The target is a TfoX N-terminal domain-containing protein from Rhodobacterales; the sequence shown may be one domain of it. The binder is an antibody Fv. Every structure and outcome here is computed from modelled complexes of the two, not measured.

Target: MRTQADIRAILERLAEAEPDLTVKGKKTPYLAVNGNMFAFIDPEAALCLRFAEADRAALAAQFGVGPVMQYGAVMRGYVALPSAVISDDARLTELFARCVDRARALKPKPTER

The site is mostly helical. One helix supplies Ile10, Arg13, Leu14 and Ala17, and later helical stretches supply Gln62, Phe63 and the run from Ala84 to Asp101, with short loops at Glu18, Pro19, Pro82 and Asp88. Small greasy patches sit among charges of both signs.

Binder residues carry the prefix H: (heavy chain) or L: (light chain), and target residues carry none. Numbering is sequential along each chain.

Starting design: VH: EVQLVQSGPELKKPGASVKVSCKASGYRFKRYAINWVRQAPGQGLEWMGWINAVFDKTTYADDFKGRFVFSLDTSVSTAYLQISSLKAEDTAVYYCERYSDTDNWGQGTLVTVSS VL: DIQVTQSPSSLSASVGDRVTITCITSTDKEPYTNWYQQKPGKVPKLLISGATTLNPGVPSRFSGSGSGTDFTLTISSLQPEDVATYYCLQTVGNFSTFGQGTKVEIK

Backbone model:
Amino acid sequence: MRTQADIRAILERLAEAEPDLTVKGKKTPYLAVNGNMFAFIDPEAALCLRFAEADRAALAAQFGVGPVMQYGAVMRGYVALPSAVISDDARLTELFARCVDRARALKPKPTER
Amino acid sequence: EVQLVQSGPELKKPGASVKVSCKASGYRFKRYAINWVRQAPGQGLEWMGWINAVFDKTTYADDFKGRFVFSLDTSVSTAYLQISSLKAEDTAVYYCERYSDTDNWGQGTLVTVSS
Amino acid sequence: DIQVTQSPSSLSASVGDRVTITCITSTDKEPYTNWYQQKPGKVPKLLISGATTLNPGVPSRFSGSGSGTDFTLTISSLQPEDVATYYCLQTVGNFSTFGQGTKVEIK
Repeated sequence: MRTQADIRAILERLAEAEPDLTVKGKKTPYLAVNGNMFAFIDPEAALCLRFAEADRAALAAQFGVGPVMQYGAVMRGYVALPSAVISDDARLTELFARCVDRARALKPKPTER
Repeated sequence: EVQLVQSGPELKKPGASVKVSCKASGYRFKRYAINWVRQAPGQGLEWMGWINAVFDKTTYADDFKGRFVFSLDTSVSTAYLQISSLKAEDTAVYYCERYSDTDNWGQGTLVTVSS
Repeated sequence: DIQVTQSPSSLSASVGDRVTITCITSTDKEPYTNWYQQKPGKVPKLLISGATTLNPGVPSRFSGSGSGTDFTLTISSLQPEDVATYYCLQTVGNFSTFGQGTKVEIK
């Protein structure tokens, strides 16, 4: 079973393949571009990626997973990646590329405080 | 648009080596694994393995450990398959494929090994 | 490596028939299943990803189902242009294996 540190290392390797992405956060590691968060690691070491809603719905159905929740709130657009996906390097990198492309296409937001 | 363009056909003698190239365009090359797939004449598809630059990792199917070597040159967005000590049974079409749900295949490279 | 059994090896059916192709994977983990079509002299073409997701542009007569170790490709009404060889690709972890293929012909 992977720890949060293991998943953080994976996310750091994924970010290294992209320009201008650096994993941030201490308790909740995350990635953002232009102020839009698109990836985070939850307290249970789940890697959560953000997609357009049609993709999110299709992926959630494919994985058999429900909504991603943080502190009682639905994290809109996010899918928690199951262990089978984390173990499939080619699938993982493909999904990450898709969520990065969506995130880079979003309008910039003010920097988070 | 994603394209994978492979090098041309090869005619080789047993014992020689061959290096097949697969030049990618239309996407960030490092982001995706490249599959290599073999198809001998009249036979089915065989998964040979893949190479993934993000994790600096190469995986070979059991039957392809040894004489078959995958590599990447990310400066020219090109994947390579090298086959050493060629045997007649290596005669096949070799495909590269960008592993994704959007499905991108090279056109295939026929390697013929004949005395 | 994982082992995949695809059946049948070939079939012959009439236009309009329902066609079913099955892949069984020897593994204790559920594989990620893709289905490919290859027409003579052509490169393979992805039909279905993740067992059930139809690739864009693929006719709706194609469908995929299954879970656990048993996966099925169905053509609800066979058409002349569906003459091809069909392959499943089963992935567990970083290892994939093609089924041996199913050649589909029209009677």

## Variant 1: H:52, H:54, H:101 and L:94

What happens with H:asparagine 52 to leucine, H:valine 54 to serine, H:aspartate 101 to phenylalanine and L:asparagine 94 to serine? H:Asn52 hydrogen-bonds to the backbone of Asp89, and L:Asn94 bonds to both its backbone and side chain. H:Val54 nestles against Leu14, Ala17 and Thr93, while H:Asp101 sits near the like-charged Glu94.

Predicted binding is weaker, so the starting design stands. H:Leu52 rests on Asp89 and Thr93, and H:Phe101 reaches Arg98, but both serines only graze the target. Probably they are too small to replace what was lost, though the four substitutions cannot be separated.

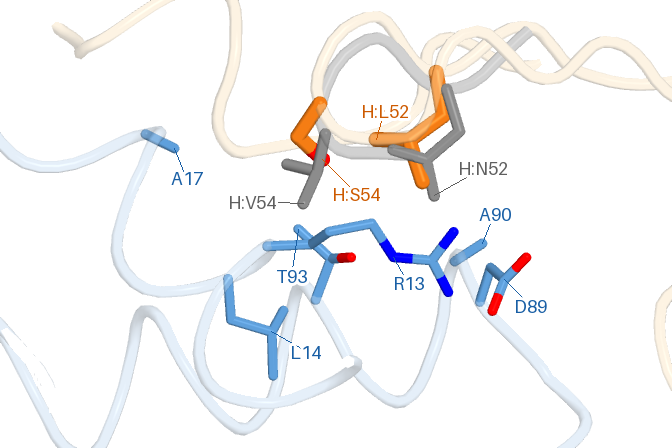
H:valine 54 to serine and H:asparagine 52 to leucine, with Arg13, Leu14, Ala17, Asp89, Ala90 and Thr93; old side chains are gray, new ones orange and target residues blue. Dashes in these pictures mark polar contacts in a single prediction; the text counts only contacts that most of the models share.

## Variant 2: H:30

What does H:lysine 30 to isoleucine do, alone, in the first heavy-chain loop? The lysine has no lasting contact with the target.

Predicted affinity rises, and the isoleucine is carried forward. It now lies against Ala17. A likely reason is that a greasy side chain suits the alanine's methyl group better than a charged one does.

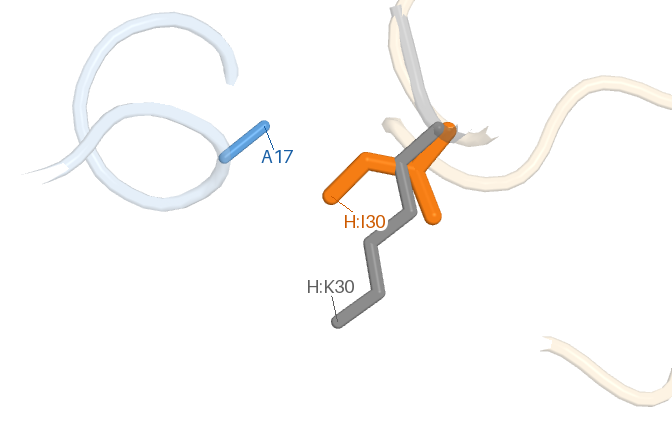
H:lysine 30 to isoleucine, beside Ala17.

## Variant 3: H:56, H:101 and L:92

How do H:aspartate 56 to glycine, H:aspartate 101 to serine and L:valine 92 to glycine fare together? H:Asp56 merely brushes Arg13, and L:Val92 has no steady contact. H:Asp101 pairs with Arg98 but crowds Glu94, which is also negative.

With all three in place, predicted binding is stronger, and they join the best design so far. H:Ser101 hydrogen-bonds to Glu94 through both its backbone and its side chain. Removing a negative charge beside Glu94 may help, even at the cost of the Arg98 pairing. L:Glu30 also gains contacts with Pro82, Ala84 and Arg91, so credit stays shared.

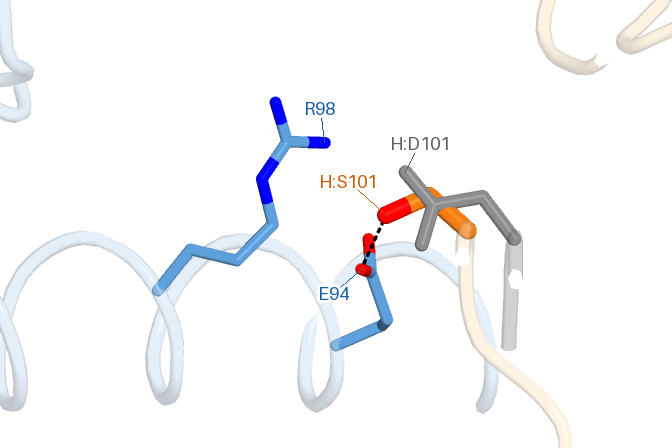
H:aspartate 101 to serine, with Glu94 and Arg98.

## Variant 4: H:30, H:54 and L:94

Can close relatives stand in at three contact positions: H:isoleucine 30 to leucine, H:valine 54 to isoleucine and L:asparagine 94 to glutamine? H:Ile30 touches Ala17, H:Val54 touches Leu14 and Thr93, and L:Asn94 hydrogen-bonds to the backbones of Ser87 and Asp89.

Predicted affinity falls sharply, and none of the three is kept. The two heavy-chain residues hold their contacts, and H:Ile54 even adds some. L:Gln94 keeps its bond to Ser87 but loses the one to Asp89. The longer side chain may fit poorly there, but this bundle cannot prove it.

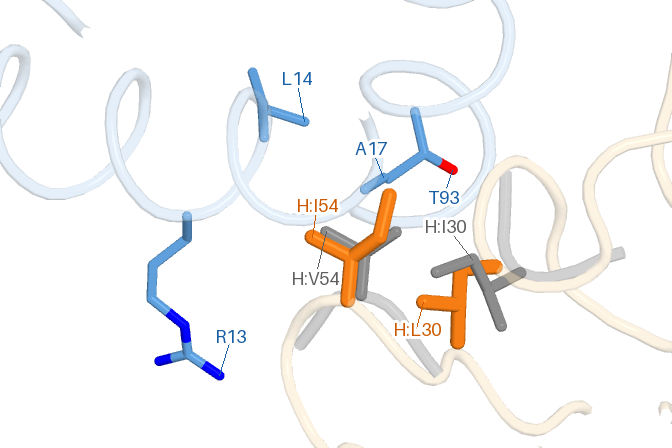
H:valine 54 to isoleucine and H:isoleucine 30 to leucine, with Arg13, Leu14, Ala17 and Thr93.

## Variant 5: H:29, H:52, L:30 and L:55

What do H:phenylalanine 29 to leucine, H:asparagine 52 to leucine, L:glutamate 30 to leucine and L:asparagine 55 to glutamine do together? H:Phe29 and L:Asn55 have no steady contact. H:Asn52 hydrogen-bonds to Asp89 and Thr93, and L:Glu30 lies against Pro82, Ala84 and Val85.

Predicted binding is stronger, and all four are carried forward. L:Leu30 now meets Phe63 and Pro82, where a greasy side chain plausibly suits better than a charge. H:Leu52 trades its hydrogen bonds for packing against Asp89 and Thr93. That same substitution sat in the weaker first variant, so its own effect is unsettled.

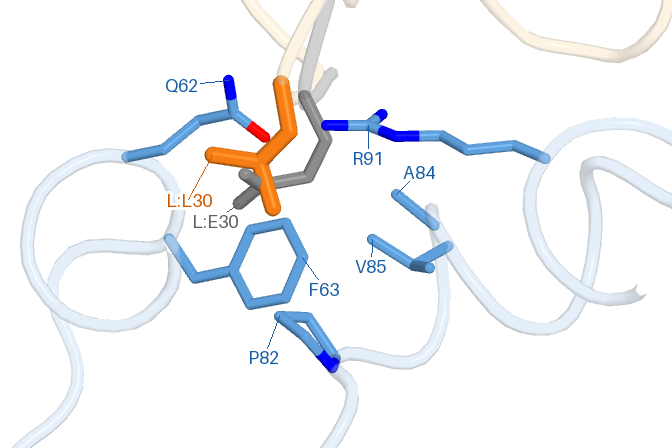
L:glutamate 30 to leucine, with Gln62, Phe63, Pro82, Ala84, Val85 and Arg91.

## Variant 6: H:30, H:52 and L:32

Do larger rings help the heavy chain, and is one needed in the light chain? The substitutions are H:isoleucine 30 to tyrosine, H:leucine 52 to tryptophan and L:tyrosine 32 to asparagine. The old residues rest on Ala17, on Asp89 with Thr93, and on Arg91, respectively.

Predicted binding is weaker, and the best design so far is unchanged. H:Tyr30 still meets Ala17, and L:Asn32 adds a hydrogen bond to Gln62. H:Trp52, however, loses Thr93, as does neighbouring H:Val54. Tryptophan's bulk is a possible cause, though the bundle hides each share.

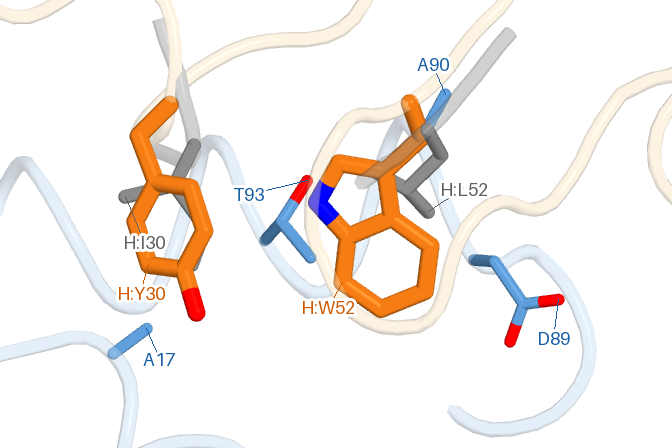
H:leucine 52 to tryptophan and H:isoleucine 30 to tyrosine, with Ala17, Asp89, Ala90 and Thr93.

## Variant 7: L:94

What follows from L:asparagine 94 to tyrosine alone? The asparagine hydrogen-bonds to Asp89, backbone and side chain, and rests against it.

Predicted affinity falls by a large margin, so the asparagine stays. The tyrosine only skims Ser87 and Asp89, and H:Trp50 loses its contact with Asp89 too. The ring is probably too big to settle where the compact amide did.

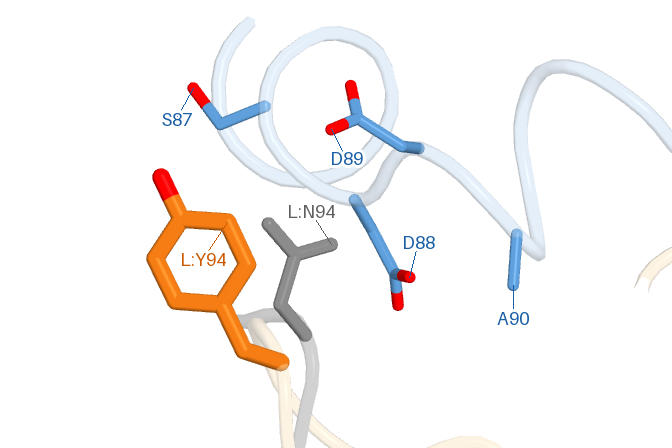
L:asparagine 94 to tyrosine, with Ser87, Asp88, Asp89 and Ala90.

## Variant 8: H:30, H:32, H:54 and L:91

Will this patch accept more polarity? The substitutions are H:isoleucine 30 to methionine, H:tyrosine 32 to aspartate, H:valine 54 to glutamine and L:threonine 91 to asparagine. H:Ile30 touches Ala17, H:Tyr32 lies on Glu94 and Ala97, H:Val54 covers Leu14, Ala17 and Thr93, and L:Thr91 just grazes Asp88.

It does not, by this prediction: binding is weaker, and the set is dropped. H:Met30 loses Ala17, and H:Asp32 makes only passing contact. H:Gln54 bonds to the backbone of Leu14 but lets go of Thr93. Placing aspartate near the negative Glu94 is one likely cost among several.

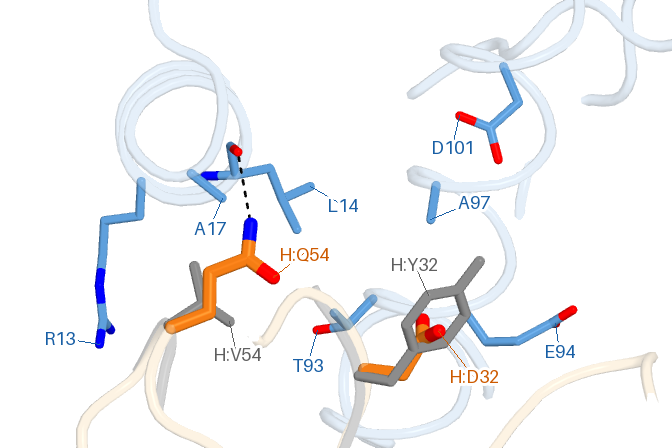
H:valine 54 to glutamine and H:tyrosine 32 to aspartate, with Arg13, Leu14, Ala17, Thr93, Glu94, Ala97 and Asp101.

## Variant 9: L:94

And L:asparagine 94 to serine, by itself? The asparagine still holds Asp89 by hydrogen bonds and close packing.

Predicted affinity falls, though less drastically than with tyrosine, and asparagine remains. The serine only brushes Ser87, Asp88 and Asp89. It is polar but short, which probably leaves it unable to keep the hydrogen bonds.

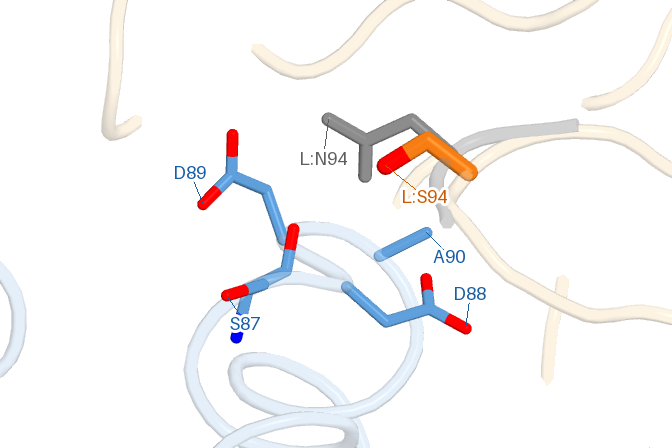
L:asparagine 94 to serine, with Ser87, Asp88, Asp89 and Ala90.

## Variant 10: L:93

Does a positive charge next door matter? The substitution is L:glycine 93 to lysine, and the glycine merely brushes Asp88.

Predicted binding is about the same, and the glycine is retained. The lysine skims Ser87 and Asp88 without forming a salt bridge, which may be why its charge earns nothing.

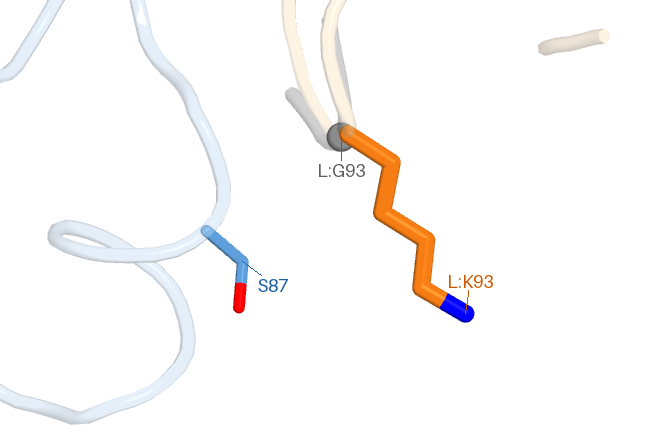
L:glycine 93 to lysine, near Ser87.

## Variant 11: H:52, H:55 and H:101

What do H:leucine 52 to isoleucine, H:phenylalanine 55 to tyrosine and H:serine 101 to valine do? H:Leu52 lies on Asp89 and Thr93, H:Phe55 covers Ile10, Arg13, Leu14 and Asp89, and H:Ser101 hydrogen-bonds to Glu94.

Together they make predicted binding weaker, and they are set aside. H:Tyr55 loses Ile10 and Leu14, and H:Val101 meets Arg98 but gives up both bonds to Glu94. Valine's side chain cannot hydrogen-bond, a plausible part of the loss.

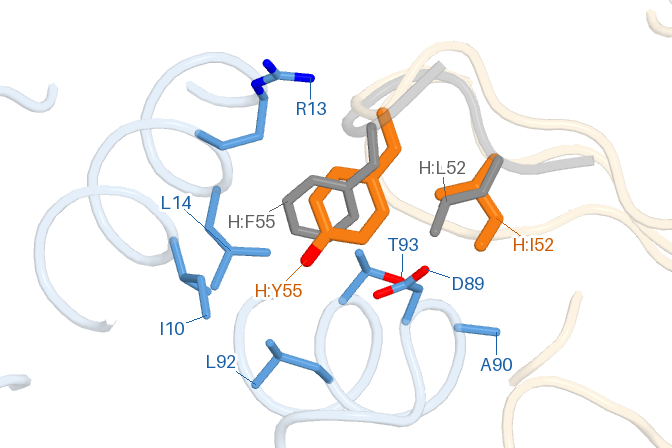
H:phenylalanine 55 to tyrosine and H:leucine 52 to isoleucine, with Ile10, Arg13, Leu14, Asp89, Ala90, Leu92 and Thr93.

## Variant 12: H:101

Can H:serine 101 to arginine replace the serine's two hydrogen bonds to Glu94?

Predicted affinity barely moves, so the serine stays. The arginine forms a salt bridge with Asp55 but lies against Arg98, which is also positive. Attraction and repulsion may roughly cancel.

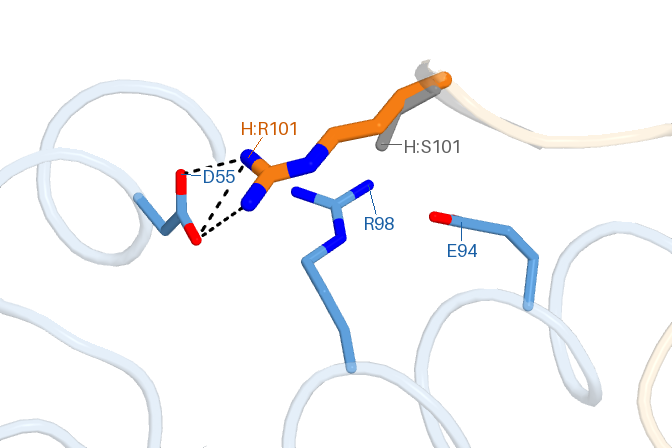
H:serine 101 to arginine, with Asp55, Glu94 and Arg98.

## Variant 13: H:30, L:31 and L:93

What if the lysine returns? H:isoleucine 30 to lysine comes with L:proline 31 to asparagine and L:glycine 93 to asparagine. The isoleucine rests on Ala17, the proline grazes Arg91, and the glycine grazes Asp88.

Predicted binding is much the same, and the best design so far is kept. H:Lys30 loses Ala17, as expected, yet no drop follows. L:Asn94 gains bonds to the backbone of Ser87 and to Asp88, but the contacts do not settle whether that compensates.

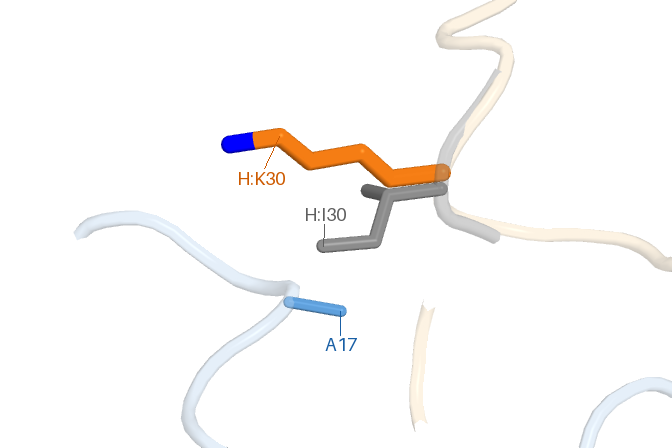
H:isoleucine 30 to lysine, near Ala17.

## Variant 14: H:33, L:31 and L:94

How do H:alanine 33 to leucine, L:proline 31 to glutamate and L:asparagine 94 to glutamine combine? H:Ala33 sits on Ala90, L:Pro31 brushes Arg91, and L:Asn94 grips Asp89.

Predicted affinity falls steeply, and all three are rejected. L:Glu31 gains a backbone hydrogen bond to Gln62, but L:Gln94 has no lasting contact. H:Leu33 still meets Ala90, while H:Arg31, H:Trp50 and H:Val54 each lose a contact. The larger leucine may disturb them, but the bundle leaves that open.

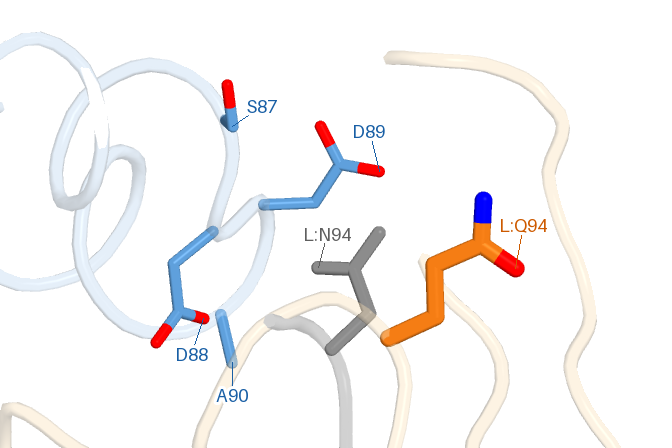
L:asparagine 94 to glutamine, with Ser87, Asp88, Asp89 and Ala90.

## Variant 15: L:93

Does a greasy side chain do any more at this edge? The substitution is L:glycine 93 to leucine, where the glycine only skims Asp88.

There is no real change in predicted binding, and glycine stays. The leucine also just skims Asp88, a charged neighbour that offers it little.

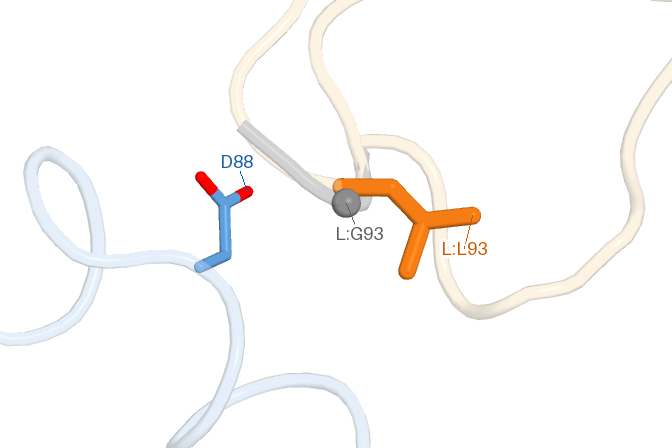
L:glycine 93 to leucine, near Asp88.

## Variant 16: H:55, H:99 and L:29

Which aromatic features count here? The substitutions are H:phenylalanine 55 to tyrosine, H:tyrosine 99 to alanine and L:lysine 29 to methionine. H:Phe55 covers Ile10, Arg13, Leu14 and Asp89, H:Tyr99 lies across Ala90, Arg91 and Glu94, and L:Lys29 grazes Ala84.

Predicted binding is weaker, and the trio is not kept. H:Tyr55 again loses Ile10, and H:Ala99 just touches Glu94. Alanine is probably too small to cover what the tyrosine covered, but the shares remain mixed.

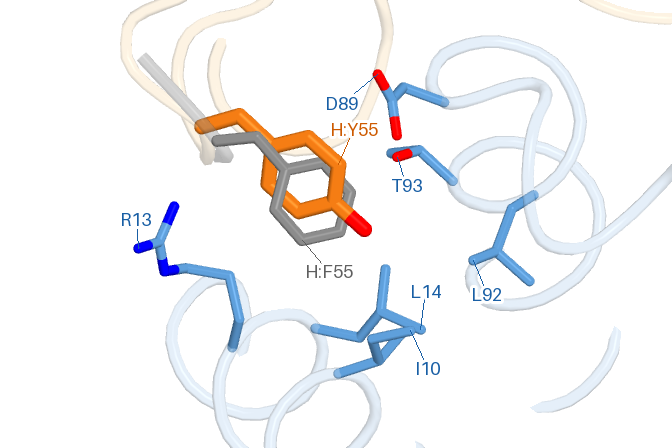
H:phenylalanine 55 to tyrosine, with Ile10, Arg13, Leu14, Asp89, Leu92 and Thr93.

## Variant 17: H:52, H:57, H:100 and L:91

What do H:leucine 52 to isoleucine, H:lysine 57 to alanine, H:serine 100 to isoleucine and L:threonine 91 to isoleucine do? H:Leu52 rests on Asp89 and Thr93, and H:Lys57 forms a salt bridge with Asp89. H:Ser100 and L:Thr91 only brush Glu94 and Asp88.

Predicted affinity falls heavily, and the four are discarded. H:Ile52 keeps only Thr93, H:Ala57 loses the salt bridge, and L:Asn94 loses its hold on the Asp89 side chain. Losing the positive charge opposite Asp89 is a likely contributor.

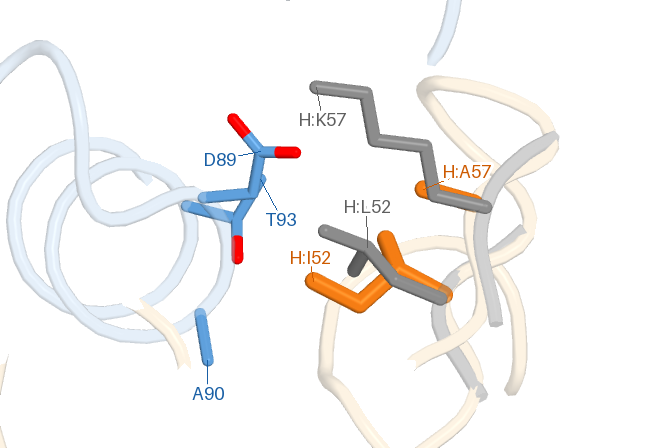
H:leucine 52 to isoleucine and H:lysine 57 to alanine, with Asp89, Ala90 and Thr93.

## Variant 18: H:57, L:91 and L:94

Can a new charge pair at Asp88 stand in for contacts at Asp89? The substitutions are H:lysine 57 to glycine, L:threonine 91 to arginine and L:asparagine 94 to valine. H:Lys57 and L:Asn94 both hold Asp89, and L:Thr91 grazes Asp88.

Predicted binding is weaker, and the best design so far stands. L:Arg91 does form a salt bridge with Asp88, and L:Val94 rests on that residue. But H:Gly57 touches nothing, and valine cannot replace the amide's hydrogen bonds, so Asp89 is probably left poorly satisfied.

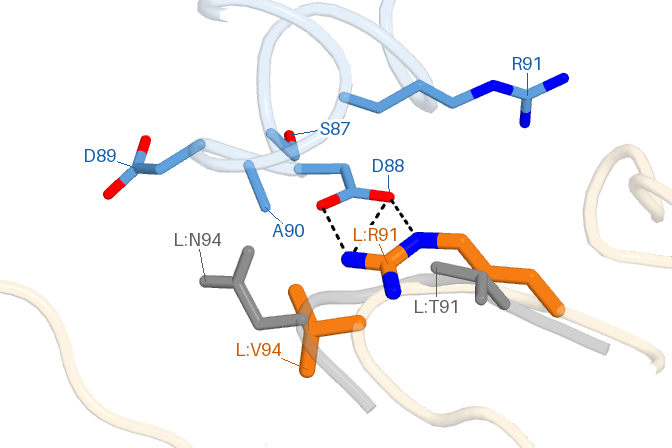
L:asparagine 94 to valine and L:threonine 91 to arginine, with Ser87, Asp88, Asp89, Ala90 and Arg91.

## The overall best

The overall best is the design reached at variant 5, which carries the substitutions of variants 2, 3 and 5. Its predicted binding is far stronger than the starting design's.

Final design: VH: EVQLVQSGPELKKPGASVKVSCKASGYRLIRYAINWVRQAPGQGLEWMGWILAVFGKTTYADDFKGRFVFSLDTSVSTAYLQISSLKAEDTAVYYCERYSSTDNWGQGTLVTVSS VL: DIQVTQSPSSLSASVGDRVTITCITSTDKLPYTNWYQQKPGKVPKLLISGATTLQPGVPSRFSGSGSGTDFTLTISSLQPEDVATYYCLQTGGNFSTFGQGTKVEIK

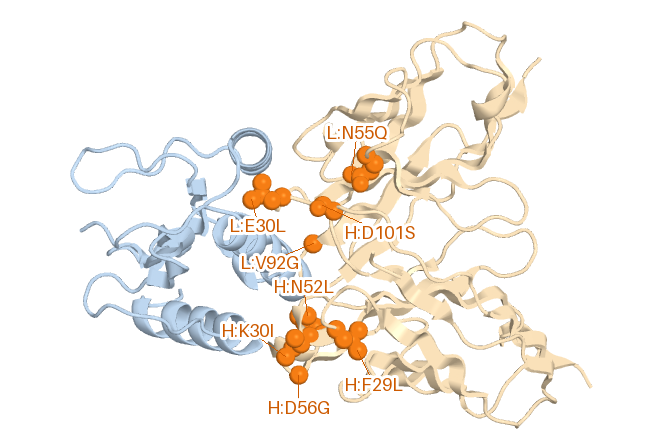
The whole final complex, with the target pale blue, the binder pale orange, and the side chains that differ from the start as orange spheres.

## What this target wants from a binder

The predictions favor a binder that holds Asp89 firmly. L:94 is the clearest position: asparagine serves it, while serine and tyrosine each weaken predicted binding on their own, and glutamine and valine appear only in weaker bundles. A positive side chain at H:57 suits Asp89 as well, though its removal was tried only alongside other changes.

Around Ile10, Leu14, Ala17 and Thr93, the predictions favor compact greasy side chains at H:54 and a phenylalanine at H:55. Every replacement there came in a weaker bundle, so the support is indirect. At H:52, leucine belongs to the best design, but its record is mixed. Isoleucine at H:30 helped alone, yet a later return to lysine, in company, cost nothing visible.

Near Glu94, avoid adding negative charge. Serine at H:101 works well and arginine does about as well, while tyrosines at H:32 and H:99 give useful cover. A greasy residue at L:30 suits Phe63 and Pro82, though it arrived with other substitutions. L:93 looks tolerant, so effort is better spent elsewhere.